Editing a nanobody against a DUF4352 domain-containing protein

The target is a DUF4352 domain-containing protein from a Geodermatophilaceae bacterium, possibly just one domain of it.

Target sequence: MPEPSERGRLGDWLEHAGVFVAVRVLWVRDPADDLFAAEGIGVPAGHRSLVVASELTNVAEEDFLAPADRGLVLVDSDGDRHGRATATLTAHPRFRHGPVGSGESVSGHTYFVVPRTATLRQVEWTVAGSDDEPVLTWLL

The site combines strand residues Glu15, His16, Phe20, Ala22, Thr57, Asn58, Gly103 and Ser105 with loop residues Ser5, Trp13, Ala17, Val59, Ala60, Glu61 and Ser102. The binder is a 116-residue nanobody, numbered sequentially rather than by an antibody scheme.

Starting nanobody: QVQLVESGGGLVQPRGSLRLSCAASGFTFPPFVMSWYRQAPGKEREMVSTIFLLSGITNYSDSVKGRFTISRDNAKNTVYLHMNSLKPEDTAVYYCNAKSVGLNPWGQGTQVTVSS

This is the structural model for those sequences.
Amino acid sequence: MPEPSERGRLGDWLEHAGVFVAVRVLWVRDPADDLFAAEGIGVPAGHRSLVVASELTNVAEEDFLAPADRGLVLVDSDGDRHGRATATLTAHPRFRHGPVGSGESVSGHTYFVVPRTATLRQVEWTVAGSDDEPVLTWLL
Amino acid sequence: QVQLVESGGGLVQPRGSLRLSCAASGFTFPPFVMSWYRQAPGKEREMVSTIFLLSGITNYSDSVKGRFTISRDNAKNTVYLHMNSLKPEDTAVYYCNAKSVGLNPWGQGTQVTVSS
């Protein structure tokens, strides 16, 4: 019986046993246009911005070398997948650079820009390049 | 304030069995993963077995597959290592480790000695 460790709601810790991490999506700010505007960052016409706060704990013995939020994706009601956007928000900083050591936890913010008309259904955490690995899912 | 307390070690004959216990206390969040490691004199500490506490998924080193079984009792916050078909090379101090949010504590260890 998969799923209780791989599917949940915002605030739940979910576990990826394939790469030995636990991940928690804390909240989603939708829209976050006011935060972008406060930093002087434009949002393209027809789009809106979002901020996702999350945490990762490395439960392996070896370092986790990828960016902690590389696997984060937003999925809308049409099934379209939206990847991370580049920005700098002083009050909502991104994950730090560098490895996450064994037993270390890190937190940070991840930014997205999506079509204004998109209705978001879930946040996913994925392992790049593999259809065989589980996908962690937080329903919105 | 978090603690891991191992027990169940001792002296055993070859091909005998032992059950080790690791009781966890003081955690605000239950650990995600608990593991057994061992260290023989003059050797580096090595992983023996690991269990994900929510999913129940387990992993074993090649040297113990088929002989050792890790299990959990979440109601007691305790993990067990059932060791069967013990060999002299299994002689070591066995340590419990847990990984939780920002925490990577170790127990003090329990001695297992397999003699002929």

All structures and binding effects here come from computer prediction, not measurement. Every edit is to the binder, and each design is made from and compared with the incumbent, the best design so far.

Should lysine 99 to arginine with glycine 102 to arginine be avoided?

Result: Yes, predicted binding drops sharply. In CDR3, Lys99 forms a salt bridge with target Glu61 and packs against target Val59, Ser102 and Gly103, while the backbone of Gly102 hydrogen-bonds to target Ser105. The variant has no reliable pose. Arginine preserves the charge at 99, but at 102 it may crowd a close backbone approach.

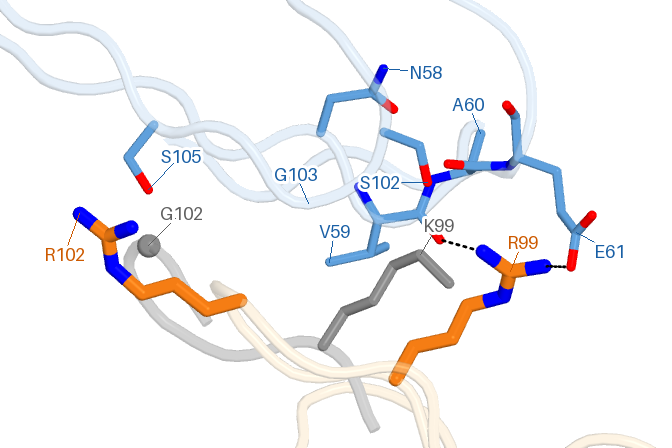
Arginines at 99 and 102 near target Val59, Glu61 and Ser105, with old side chains gray, new ones orange and target residues blue. Throughout, dashed lines are the polar contacts of just the one model drawn; the text follows the consensus of the predictions, so the two can differ.

Is leucine 54 to lysine, valine 101 to proline and glycine 102 to asparagine an improvement or a regression?

Result: A large predicted regression. Leu54 in CDR2 lies against target Ser5 and Glu15, and Val101 in CDR3 against target Trp13. The new design cannot be placed with confidence. Proline restricts the backbone and losing glycine restricts it further, which could distort CDR3.

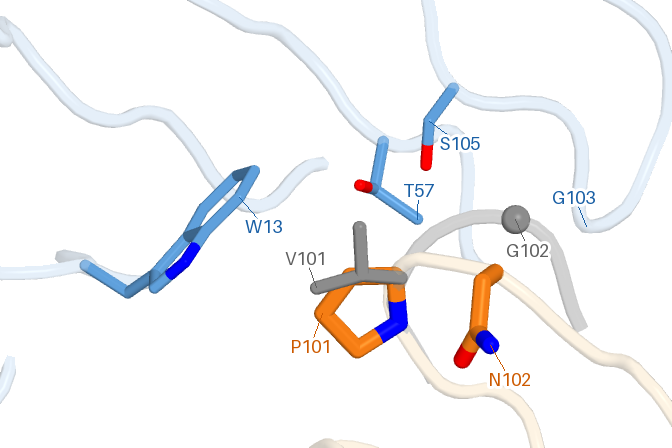
Proline 101 and asparagine 102, overlaid on the incumbent's pose near target Trp13 and Ser105.

What happens to binding with leucine 54 to threonine and lysine 99 to glutamine?

Result: It is predicted to get much weaker, and no dependable pose emerges. Threonine offers less surface to target Ser5 and Glu15, and neutral glutamine cannot form a salt bridge with target Glu61. Either change could matter.

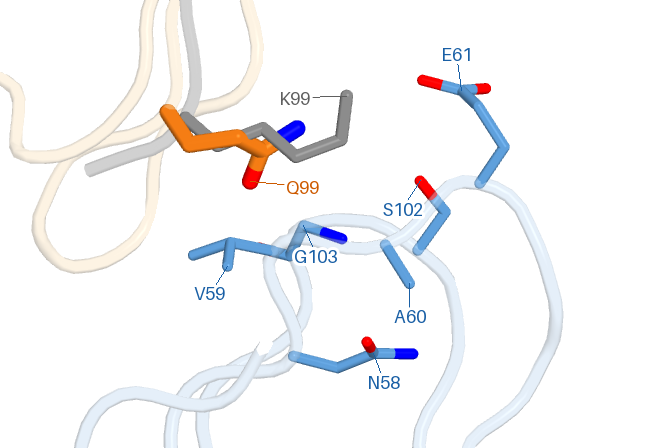
Glutamine 99, overlaid on the incumbent's pose near target Val59 and Glu61.

Would phenylalanine 29 to aspartate, valine 33 to leucine and leucine 103 to histidine be a gain or a loss?

Result: A predicted gain. In CDR1, Val33 touches only target Val59, whereas the longer Leu33 also reaches target Phe20. Asp29 gives up the packing of Phe29 on target Trp13, and His103 in CDR3 loses a faint touch on target Gly103; neither makes a steady contact. Lys99 also stops packing on target Ser102. Fuller hydrophobic packing at 33 is a plausible explanation, though that edit is not isolated. All three edits carry forward into the new incumbent.

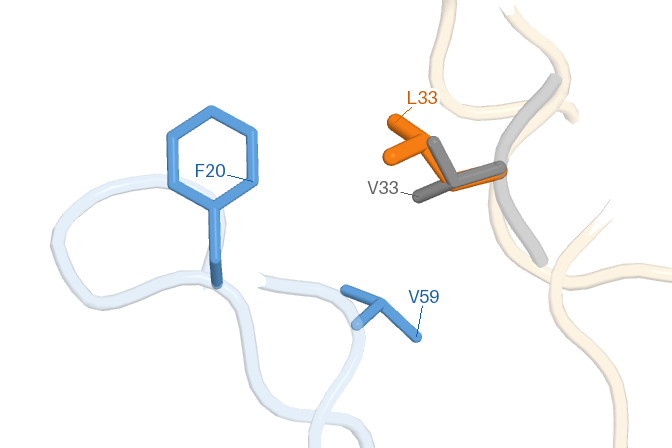
Valine 33 to leucine beside target Phe20 and Val59.

Would phenylalanine 32 to serine, serine 55 to threonine and serine 100 to glycine make the binder better?

Result: Probably not; the prediction is far worse, with no trustworthy pose. Phe32 in CDR1 spans target Trp13, Ala22, Thr57 and Val59, a largely nonpolar patch that serine is too small to cover. Ser55 makes a backbone hydrogen bond with target Glu15 and Ser100 only grazes the target, but their edits may contribute too.

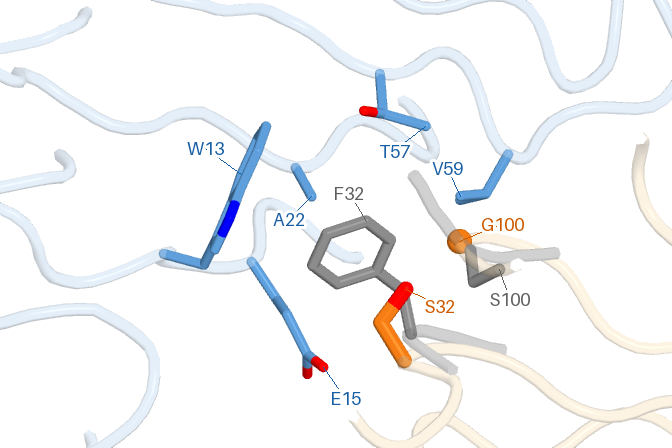
Serine 32 and glycine 100, overlaid on the incumbent's pose near target Trp13, Ala22, Thr57 and Val59.

Should we avoid leucine 33 to valine, leucine 53 to asparagine and valine 101 to proline?

Result: Yes, modelled binding falls steeply and the pose becomes uncertain. Leu53 in CDR2 only brushes target Glu15. Valine at 33 probably gives up the reach to target Phe20, but the starting design manages with it, so proline beside target Trp13 is a stronger suspect.

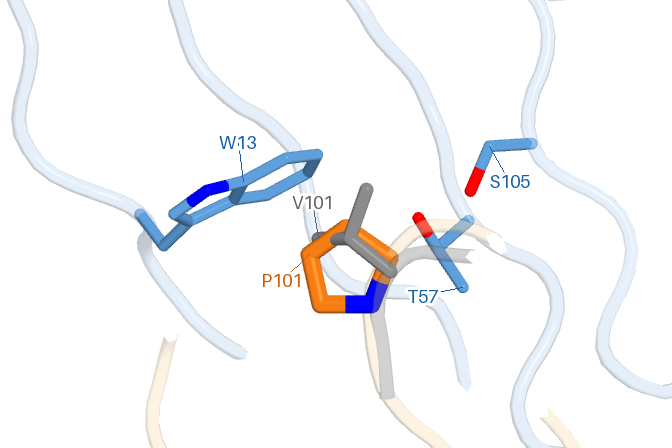
Valine 101 to proline near target Trp13, Thr57 and Ser105.

Is leucine 33 to glycine with valine 101 to proline an improvement or a regression?

Result: A severe regression in predicted binding, without a credible pose. Glycine removes the side chain that covers target Phe20 and Val59, and proline may bend CDR3 away from target Trp13.

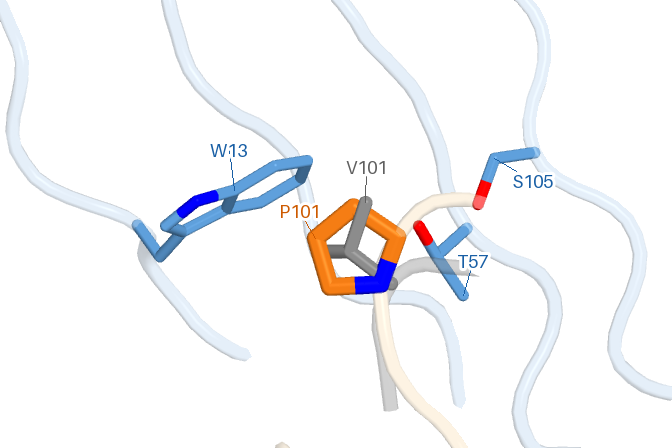
Proline in place of valine 101, with target Trp13, Thr57 and Ser105.

What happens if we go with phenylalanine 52 to tyrosine, leucine 54 to tryptophan and asparagine 104 to leucine?

Result: Expected binding weakens greatly, and the complex is no longer confidently modelled. Phe52 in CDR2 sits among target Glu15, Ala17, Phe20 and Val59, where an added hydroxyl may fit poorly. Tryptophan could disturb the packing and backbone hydrogen bond of Leu54 with target Glu15. Asn104 in CDR3 only skims target Ser102 and Gly103.

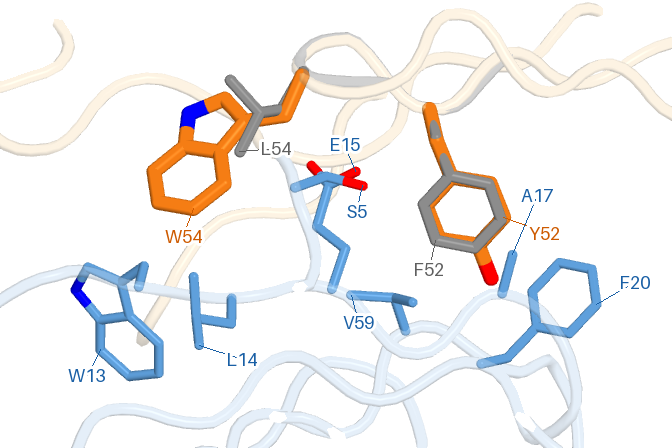
Tyrosine 52 and tryptophan 54, overlaid on the incumbent's pose near target Ser5, Glu15, Ala17 and Phe20.

Would phenylalanine 32 to arginine, valine 101 to phenylalanine and asparagine 104 to serine be a gain or a loss?

Result: A heavy predicted loss, leaving no reliable pose. Phe32 and Val101 both pack on target Trp13. Arginine would bring a charge into that nonpolar contact, and a ring at 101 may be too bulky.

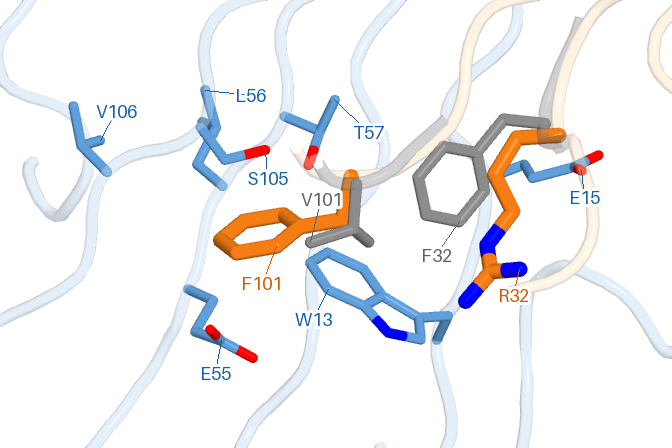
Arginine 32 and phenylalanine 101, overlaid on the incumbent's pose near target Trp13, Thr57 and Ser105.

Would phenylalanine 32 to glycine with asparagine 104 to histidine improve the binder?

Result: Probably not; it looks much worse in the model, which finds no convincing placement. Since Asn104 has only light contact, the likelier cause is the gap glycine would leave over target Trp13, Ala22, Thr57 and Val59.

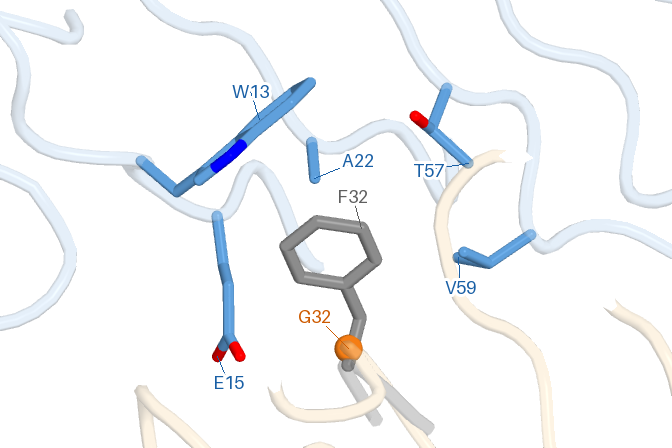
Glycine 32, overlaid on the incumbent's pose near target Trp13, Ala22, Thr57 and Val59.

Should asparagine 59 to glycine with asparagine 104 to leucine be avoided?

Result: Yes, computed binding drops a long way and the pose is unresolved. Asn59 in CDR2 merely grazes target Phe20, as Asn104 does target Ser102 and Gly103. These slight contacts do not explain the result.

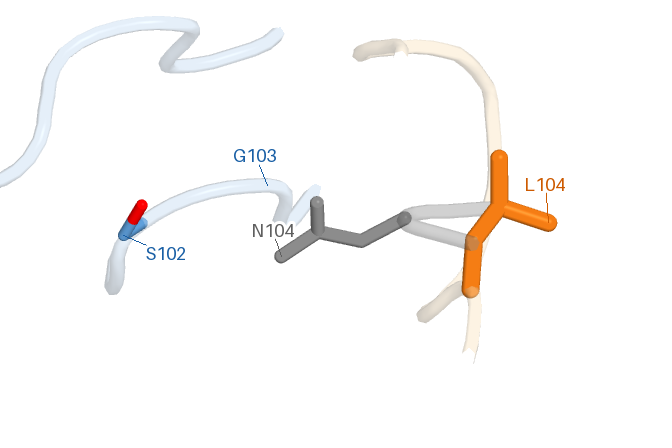
Leucine 104, overlaid on the incumbent's pose near target Ser102 and Gly103.

Is leucine 53 to arginine, leucine 54 to asparagine and asparagine 59 to tyrosine an improvement or a regression?

Result: A major predicted regression, with no dependable pose. Of these CDR2 residues, only Leu54 packs firmly, on target Ser5 and Glu15. Its shape may matter, since replacements that are charged, polar or larger all appear in weaker designs, though always alongside other edits.

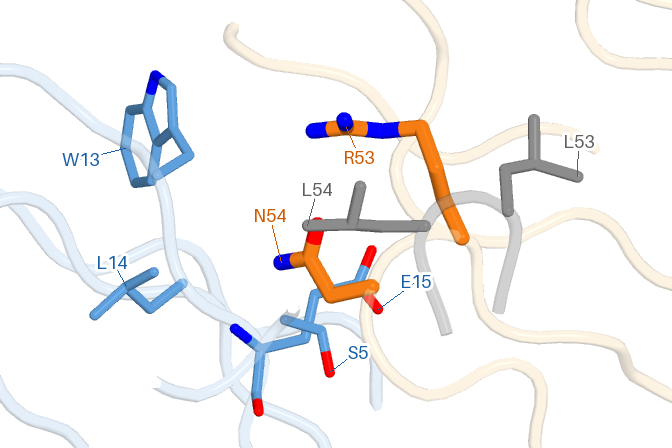
Asparagine 54 and arginine 53, overlaid on the incumbent's pose near target Ser5 and Glu15.

What happens with phenylalanine 32 to aspartate and valine 101 to serine?

Result: Binding is predicted to weaken sharply, and the binder has no settled position. Both hydrophobic partners of target Trp13 become polar, and aspartate may also be repelled by nearby target Glu15.

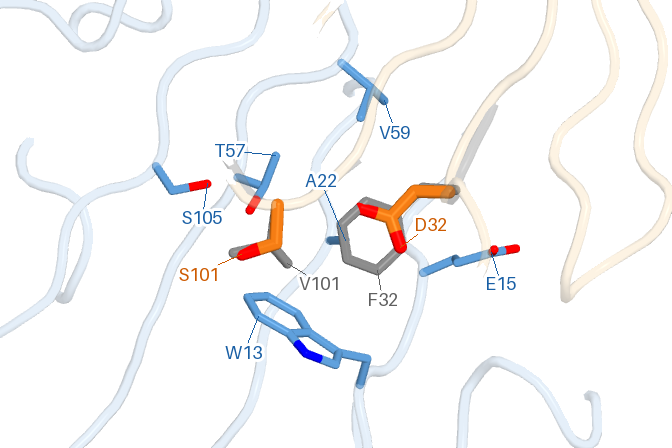
Aspartate 32 and serine 101, overlaid on the incumbent's pose near target Trp13, Glu15 and Val59.

Would phenylalanine 52 to tyrosine with glycine 102 to glutamate be a gain or a loss?

Result: A large loss in modelled binding, with the pose in doubt. Tyrosine again adds a hydroxyl to the ring lying against target Ala17, Phe20 and Val59. Gly102 now only brushes target Ser105, but any side chain there might strain the loop.

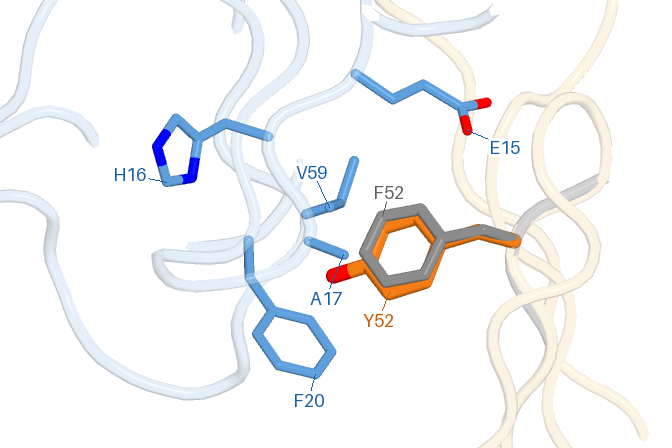
Tyrosine 52, overlaid on the incumbent's pose near target Glu15, Ala17, Phe20 and Val59.

Would leucine 53 to tyrosine with lysine 99 to arginine make the binder better?

Result: Probably not; the prediction is worse. Tyr53 touches target Glu15 as lightly as leucine does. Lys99 packs on target Val59 and Gly103, whereas Arg99 hydrogen-bonds to the backbone of target Val59 and Ala60 and packs on target Val59 and Glu61. Losing the Gly103 contact may matter; in any case, added hydrogen bonds do not guarantee a gain.

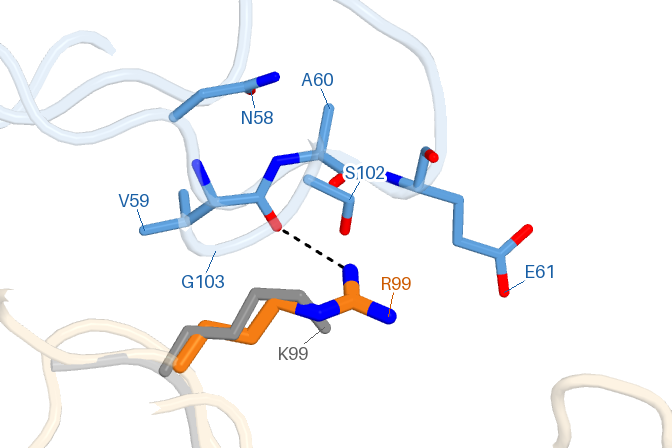
Lysine 99 to arginine near target Val59, Ala60, Glu61 and Gly103.

Should leucine 53 to asparagine with isoleucine 57 to valine be avoided?

Result: No, it boosts predicted binding. Asn53 still just brushes target Glu15, and Val57 in CDR2 packs on target Ala17 as isoleucine does, so the contacts do not explain the gain. Asn53 also appears in an earlier, much weaker design, a reminder that one edit cannot be judged by its group. Both edits are kept.

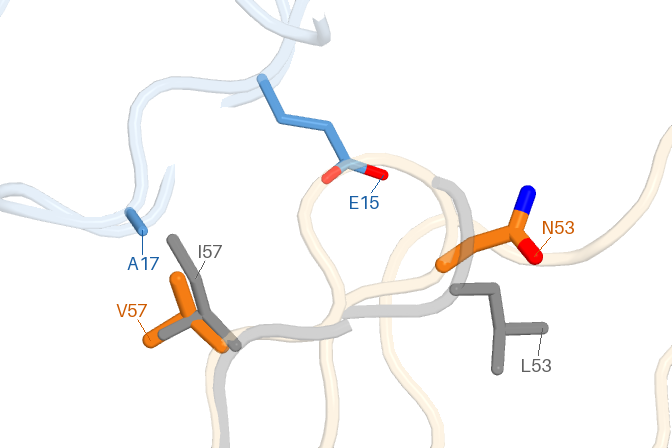
Isoleucine 57 to valine and leucine 53 to asparagine beside target Glu15 and Ala17.

This design is the best overall, carrying Asp29, Leu33, Asn53, Val57 and His103. Its interface is modelled confidently, and its predicted binding is far better than the start's.

Final nanobody: QVQLVESGGGLVQPRGSLRLSCAASGFTDPPFLMSWYRQAPGKEREMVSTIFNLSGVTNYSDSVKGRFTISRDNAKNTVYLHMNSLKPEDTAVYYCNAKSVGHNPWGQGTQVTVSS

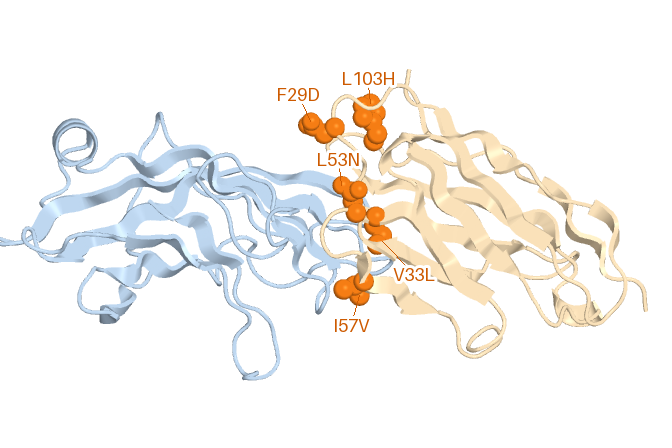
The final complex, with the target pale blue, the binder pale orange and side chains that differ from the start as orange spheres.

The predictions favor a hydrophobic core on the binder: Phe32 and Val101 against target Trp13, and Phe32, Leu33 and Phe52 around target Val59, the last two also covering target Phe20. Around it, they favor leucine at 54 and backbone hydrogen bonds from 54 and 55 to target Glu15, a compact nonpolar residue at 57 on target Ala17, and lysine at 99 on target Val59 and Gly103. Framework Tyr37, never edited, hydrogen-bonds to target Glu61, and Asn104 packs on target Gly103.

The predictions disfavor small or charged residues at 32, tyrosine at 52, proline at 101, and replacing Leu54, Lys99, Val101, Gly102 or Asn104. Because every design combines edits, these are patterns across designs rather than isolated effects.